# Side-chain swaps in a minibinder against a GST N-terminal domain-containing protein

The binder covered a surface where helices of the target, a GST N-terminal domain-containing protein, met several loops, including a proline-rich stretch near the C-terminus. All structures were computed, and each binding outcome was judged from a modelled interface rather than measured.

Target sequence: MIQIVGRQSSHYTRLVRLFAHELGLAYELVPIHALLSDDPAVFAGNPALKLPALRDGDAVVWGSGNACRWLARRAGAEAGVAWPEDARSPLAMNAHELVAHAMAVQVEVVFHEFVAKRPPDAASHKRRASLMNTLAWLDAQLATVRAELPAARLRWLEAALFCLLEHLPFRNPVDMRPWPRLRAFVAEWGARPSALATPYVFDPPPAAA

Starting 64-residue binder: SIRRLQVKINDDDDDDEIRRHFREARRDMEENGEDLPLYRELYRLFRRDPAAFREYVRNQLVDD

Here is the predicted structure of the unmutated complex.
Amino acid sequence: MIQIVGRQSSHYTRLVRLFAHELGLAYELVPIHALLSDDPAVFAGNPALKLPALRDGDAVVWGSGNACRWLARRAGAEAGVAWPEDARSPLAMNAHELVAHAMAVQVEVVFHEFVAKRPPDAASHKRRASLMNTLAWLDAQLATVRAELPAARLRWLEAALFCLLEHLPFRNPVDMRPWPRLRAFVAEWGARPSALATPYVFDPPPAAA
Amino acid sequence: SIRRLQVKINDDDDDDEIRRHFREARRDMEENGEDLPLYRELYRLFRRDPAAFREYVRNQLVDD
């Protein structure tokens, strides 16, 4: 049995779950309840204390990128997925870089502004500017980037961008009216059975003893 | 919605403030037909062990 160790509220975990659904692989979600723990065992042995992880028998891989690759290899479908390294133009390469960075910035914004509720400072302004500039750029370039990628039912860029864009209203509400192409993309991609099966929610507490 | 309950709770809320958040969440759920079993599970945890409830909420709100 494949196990995805992570959270239903995590955009990195969702990316792995989307890959499992799109590739037709069964899995069990194993929630991490003690995310603030400094014990690697909570994170499937990951010394970086980060989610997600994937278990498949005795194999354990850490991080969403490794997990997505493992799933595609397990399904015999790795050549049929459009991966970040399949981007050949600087435009498409930069789109992948920006989506990866925005996924990380989203975590930082959520923590600093909504969890810790820290007052604004120069660093927080830069993080928000980074995210907003990235969204504007992707809105303007998304159609061209998608046209340059290999024809594939599953593309890492699209799945990751979808995870990010739906995470915004969940944890970091942003006015999306300036970015109609991103809104259209979310509506289109969100109709997939994989997307419908993996909505963002907070995992319930562990069962009472 | 019940997911909004967890976001509304502040680290410095006392138990009475948390009870108020639960009452508000219950009204919202009843008006909107939302999931009552999760509300009951969270409320039961809070009643049984407020410290464990606060730890659960703190850990759930952290994103990684």

Every swap was made in the binder. Each mutant was built from and compared with the reference, the best design up to that point.

## Y56->W

Y56, in helix 4, hydrogen-bonded to the backbone of target D203 and rested against P204 and P205. With Y56->W, the binder was predicted to bind less tightly. The mutant could not be placed reliably, perhaps because tryptophan is bulkier and lacks tyrosine's hydroxyl.

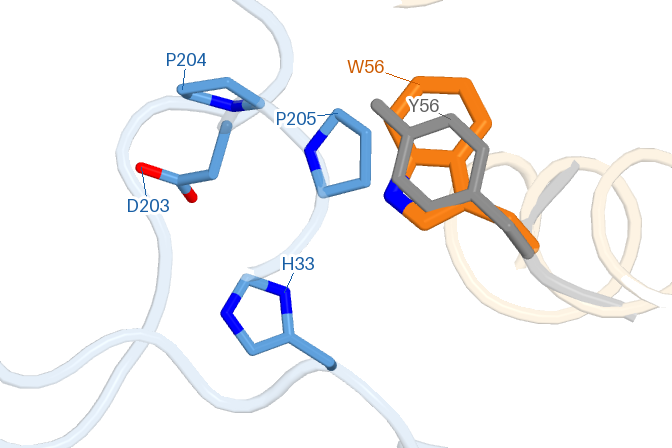
Y56->W beside target D203, P204 and P205, with the old side chain gray, the new one orange and target residues blue. In every panel, a dashed line is a polar contact in that particular model; some don't hold up in repeat predictions, and the text doesn't count them.

## R3->W and R48->W

R3, in helix 1, grazed target F170, Y200 and F202, while R48, in helix 3, grazed A208. Together the swaps seemed not to matter for predicted binding, and neither was kept. W3 lay against target F114, R171 and F202, but W48 found no stable partner. Binder V7 traded contact with F202 for a backbone hydrogen bond to K117. Gains and losses may have cancelled.

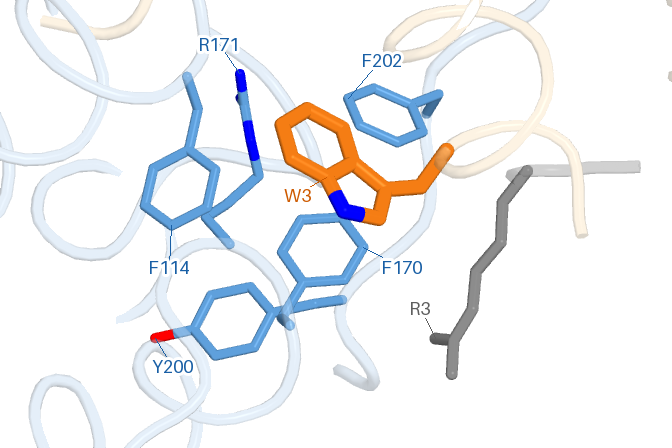
R3->W among target F114, F170, R171 and F202.

## R48->V and D63->R

R48 brushed target A208, and D63, in the binder's tail, lay loosely near residues including V107, V110 and R171. Modelled binding deteriorated versus the reference, and no dependable pose emerged. An arginine near target R171 might have been repelled, but the swaps could not be separated.

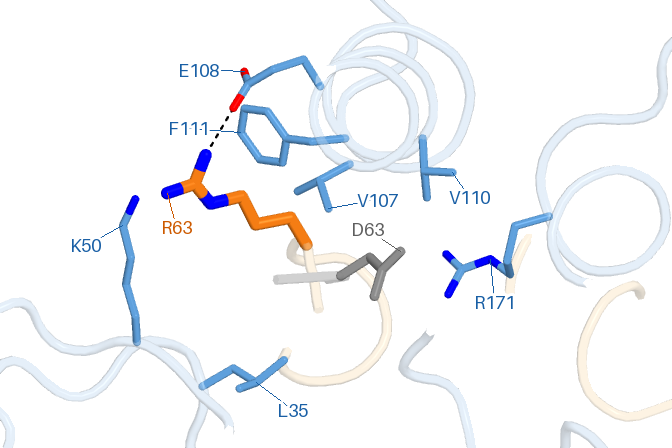
D63->R near target K50, V107, V110 and R171.

## R3->Y

R3, only lightly touching target F170, Y200 and F202, was now swapped alone. The result was a predicted gain, and the mutant became the reference. Y3 nestled against target F114, R171 and F202 and hydrogen-bonded to the R171 backbone. Binder V7 bonded to K117 and L38 reached F202, while Q6 and V7 left F202 and E41 left P205. Tyrosine probably suited this site by combining an aromatic face with a polar tip.

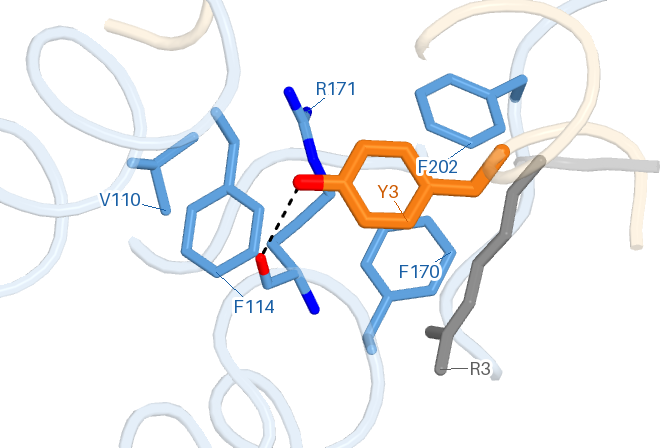
R3->Y near target F114, R171 and F202, with the old binder laid onto the new pose.

## D63->N

D63 made only glancing contacts, including with target V110, H167 and R171. For D63->N, the computed verdict was impairment, although N63 settled against V110. Asparagine is similar in size but neutral, so the negative charge may have been useful near R171.

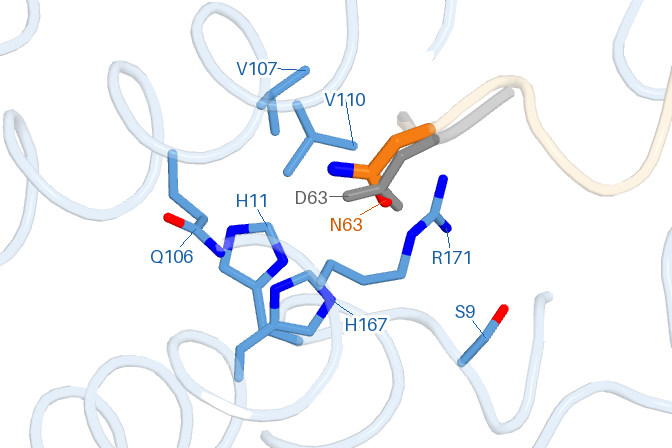
D63->N near target V110, H167 and R171.

## N59->Q

N59, in helix 4, touched target A34 and L36 and hydrogen-bonded to the L35 and L36 backbone, while its own backbone bonded to R7. With N59->Q, the binder was expected to bind more tightly, and the swap was carried forward. Q59 kept all these contacts, and binder I2 gained one with target F202. The longer amide may have fitted the loop more comfortably, though the local contacts did not explain the gain.

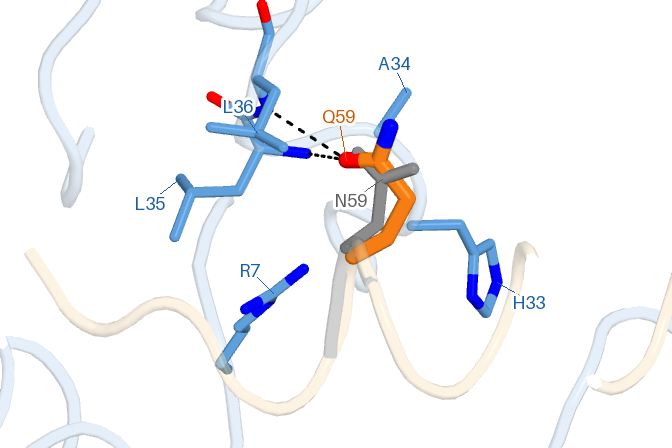
N59->Q beside target R7, A34, L35 and L36.

## L38->V

L38, in helix 3, leaned on target F202 and P204. The swap seemed to hurt predicted binding severely. V38 made no lasting contact, probably being too short. Helix 1 also rearranged: binder Q6 and V7 replaced I2 on F202, and Y3 lost F114 and its bond to the R171 backbone.

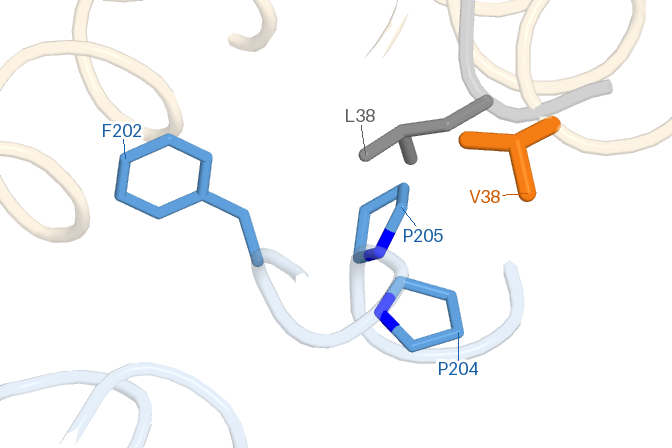
L38->V beside target F202, P204 and P205.

## L42->N and L61->I

L42, in helix 3, touched target P205. L61, in the tail, touched V115 and bonded through its backbone to R171. Modelled binding fell far below the reference, with no reliable pose. Either a polar amide against proline or altered branching beside V115 could have been responsible.

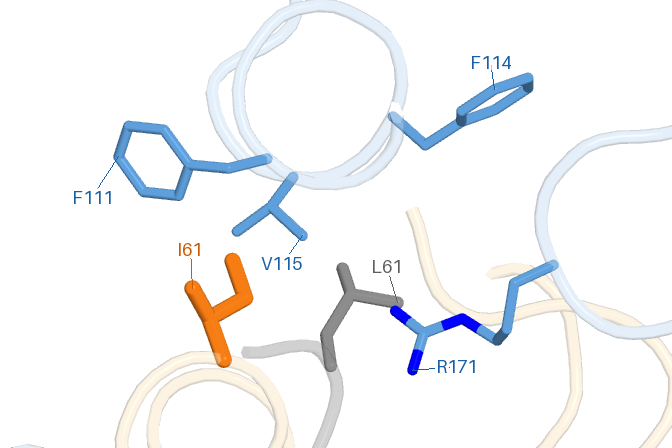
L61->I near target F114, V115 and R171, with the mutant laid onto the earlier design's pose.

## Q59->Y and L61->M

Q59 held the target's A34–L36 loop and R7, while L61 contacted V115 and R171. The result was a large predicted loss, and the binder's placement was uncertain. Tyrosine could not reproduce the amide's hydrogen bonding, which may have mattered, though methionine might have shared the blame.

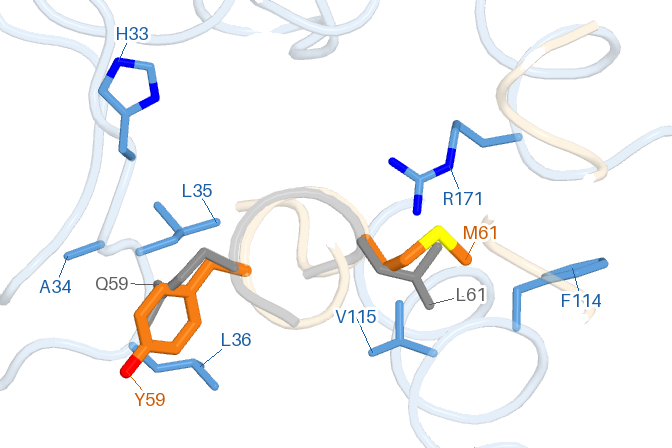
Q59->Y and L61->M near target A34, L35, L36, V115 and R171.

## Y56->M

In the current reference, Y56 bonded to the target's D203 backbone and lay against P205. For Y56->M, the computed verdict was severe impairment. No convincing pose was found, suggesting that hydrophobicity alone could not replace the ring and hydroxyl.

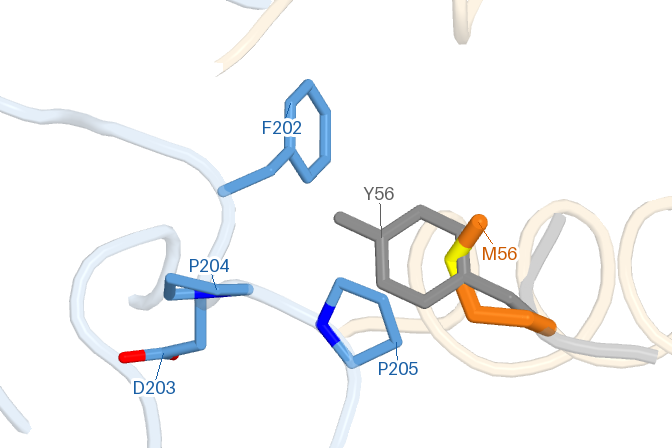
Y56->M beside target D203, P204 and P205.

## K8->R and Y56->R

K8, in helix 1, skimmed target K117, and Y56 engaged D203 and P205. With both swaps, the binder was predicted to bind far less tightly, and it had no well-defined pose. Given the other Y56 mutants, losing tyrosine was the likelier cause, although K8->R was never tested alone.

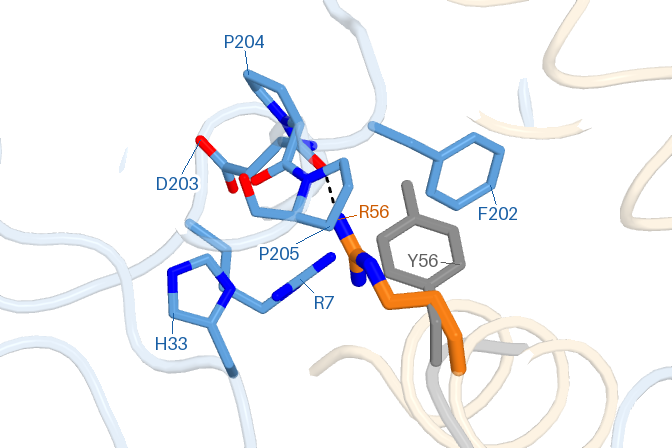
Y56->R near target F202, D203, P204 and P205.

## N10->Q

N10, in the loop after helix 1, made only slight contact with target K117. The swap seemed to hurt predicted binding. Q10 remained just as peripheral, but helix 1 rearranged as with L38->V, weakening the contacts of binder I2 and Y3. The local contacts did not reveal why.

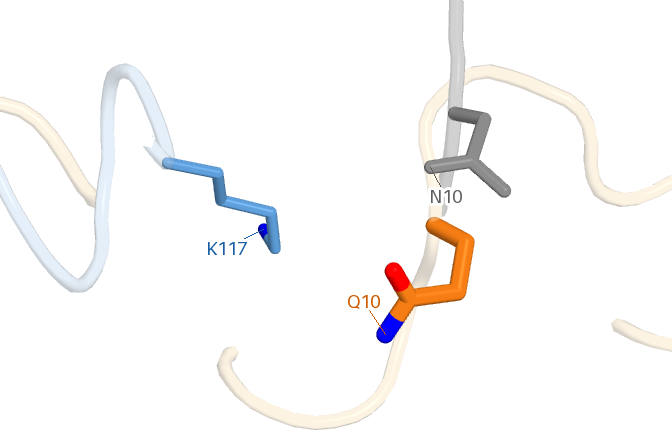
N10->Q beside target K117.

## L61->A

L61 rested against target V115 and formed a backbone hydrogen bond to R171. Modelled binding declined versus the reference. A61 kept that bond but lost V115, suggesting that leucine's side chain contributed in its own right. Binder I2 also left F202, and Y3 lost F114 and its bond to the R171 backbone.

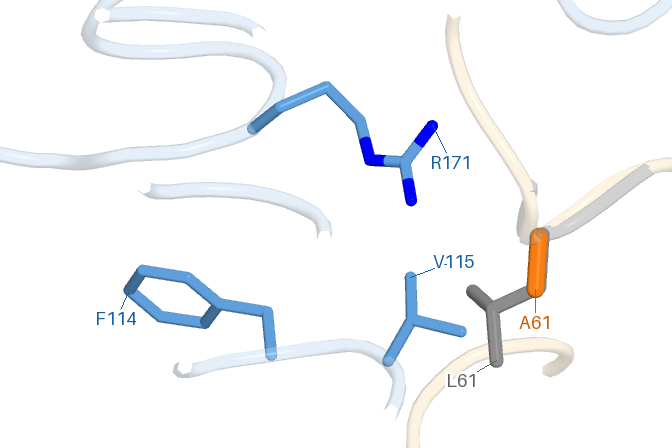
L61->A near target F114, V115 and R171.

## V7->L and L42->V

V7, in helix 1, bonded through its backbone to target K117, and L42 touched P205. The result was a predicted loss relative to the reference. L7 reached target F114 but lacked the K117 bond, while V42 still touched P205. Binder Q6 and Q60 met F202 as I2 left it, and Y3 lost F114. Valine may have filled position 42 less well, but neither swap was isolated.

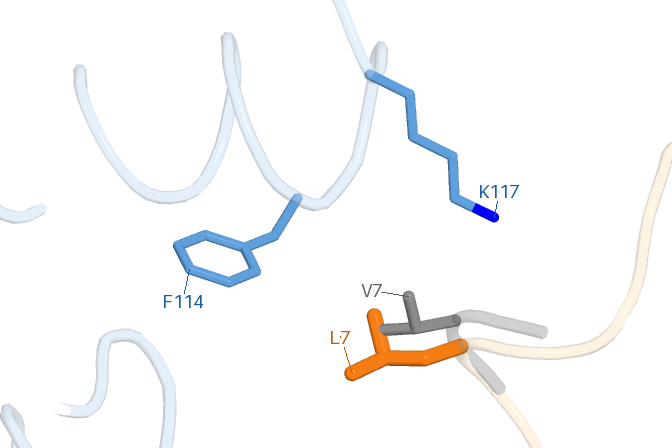
V7->L beside target F114 and K117.

## Q6->F and V7->L

In helix 1, Q6 grazed target F202 and V7 made its backbone bond to K117. The computed verdict was improvement, and both swaps entered the reference. F6 lay against F202, while L7 reached F114 and retained the K117 bond. Binder Y3 added a hydrogen bond to R171, and Q60 met F202. Better hydrophobic coverage of the target's phenylalanines probably helped, although neither swap could be credited alone.

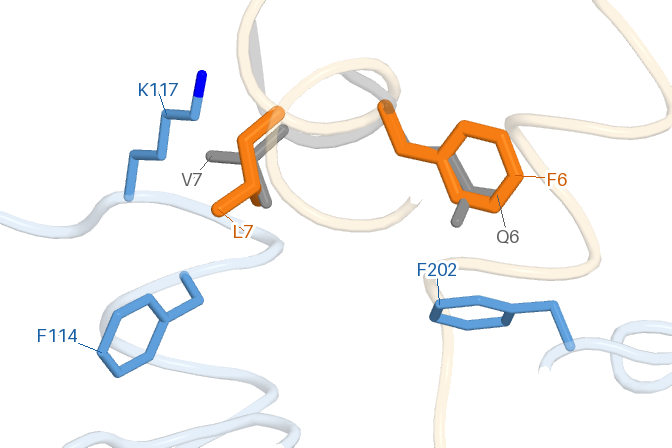
Q6->F and V7->L beside target F114, K117 and F202.

## Y3->D

Y3 sat against target F170, R171 and F202, hydrogen-bonding to both the backbone and side chain of R171. With Y3->D, the binder was predicted to bind much less tightly. D3 instead touched target V201 and F202 and bonded to the F202 backbone. Binder I2 and L38 lost F202, and L7 lost its K117 bond. New hydrogen bonds from binder N10 and Q60 did not compensate, presumably because a short, charged group could not fill the aromatic site.

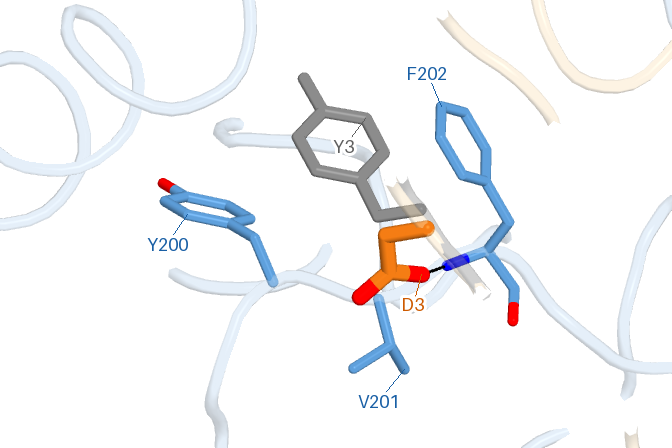
Y3->D near target Y200, V201 and F202, with the old binder laid onto the new pose.

## The final design

The best design carried R3->Y, Q6->F, V7->L and N59->Q. Its predicted binding was far better than that of the starting binder, and its interface was modelled with confidence.

Final sequence: SIYRLFLKINDDDDDDEIRRHFREARRDMEENGEDLPLYRELYRLFRRDPAAFREYVRQQLVDD

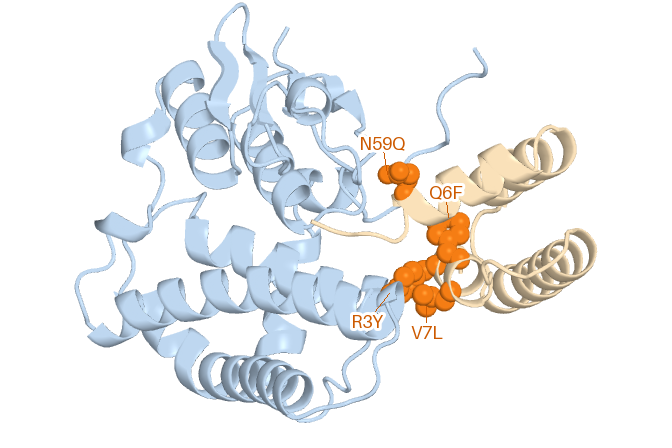
The final complex, with the target pale blue, the binder pale orange and side chains differing from the start as orange spheres.

## What the target wanted

Around target F114, F170, R171 and F202, the predictions favored aromatic and hydrophobic side chains on helix 1: tyrosine at binder position 3, with phenylalanine at 6 and leucine at 7 as a pair. Along the target's F202–P205 stretch, they favored leucine at 38 and tyrosine at 56, which offered a ring to proline and a hydroxyl to the backbone. Binder L42 and L45 also covered P205, although L42 was changed only in double mutants and L45 never.

At the target's A34–L36 loop, the models preferred glutamine at binder position 59. In the tail, they favored leucine at 61 against target V115 and aspartate at 63 near R171. Binder V62 and D64, the latter salt-bridged to target K50, completed the interface but went untested.

The predictions argued against shortening the leucines at 38 or 61, replacing Y56, placing aspartate at 3, neutralizing D63 or lengthening N10.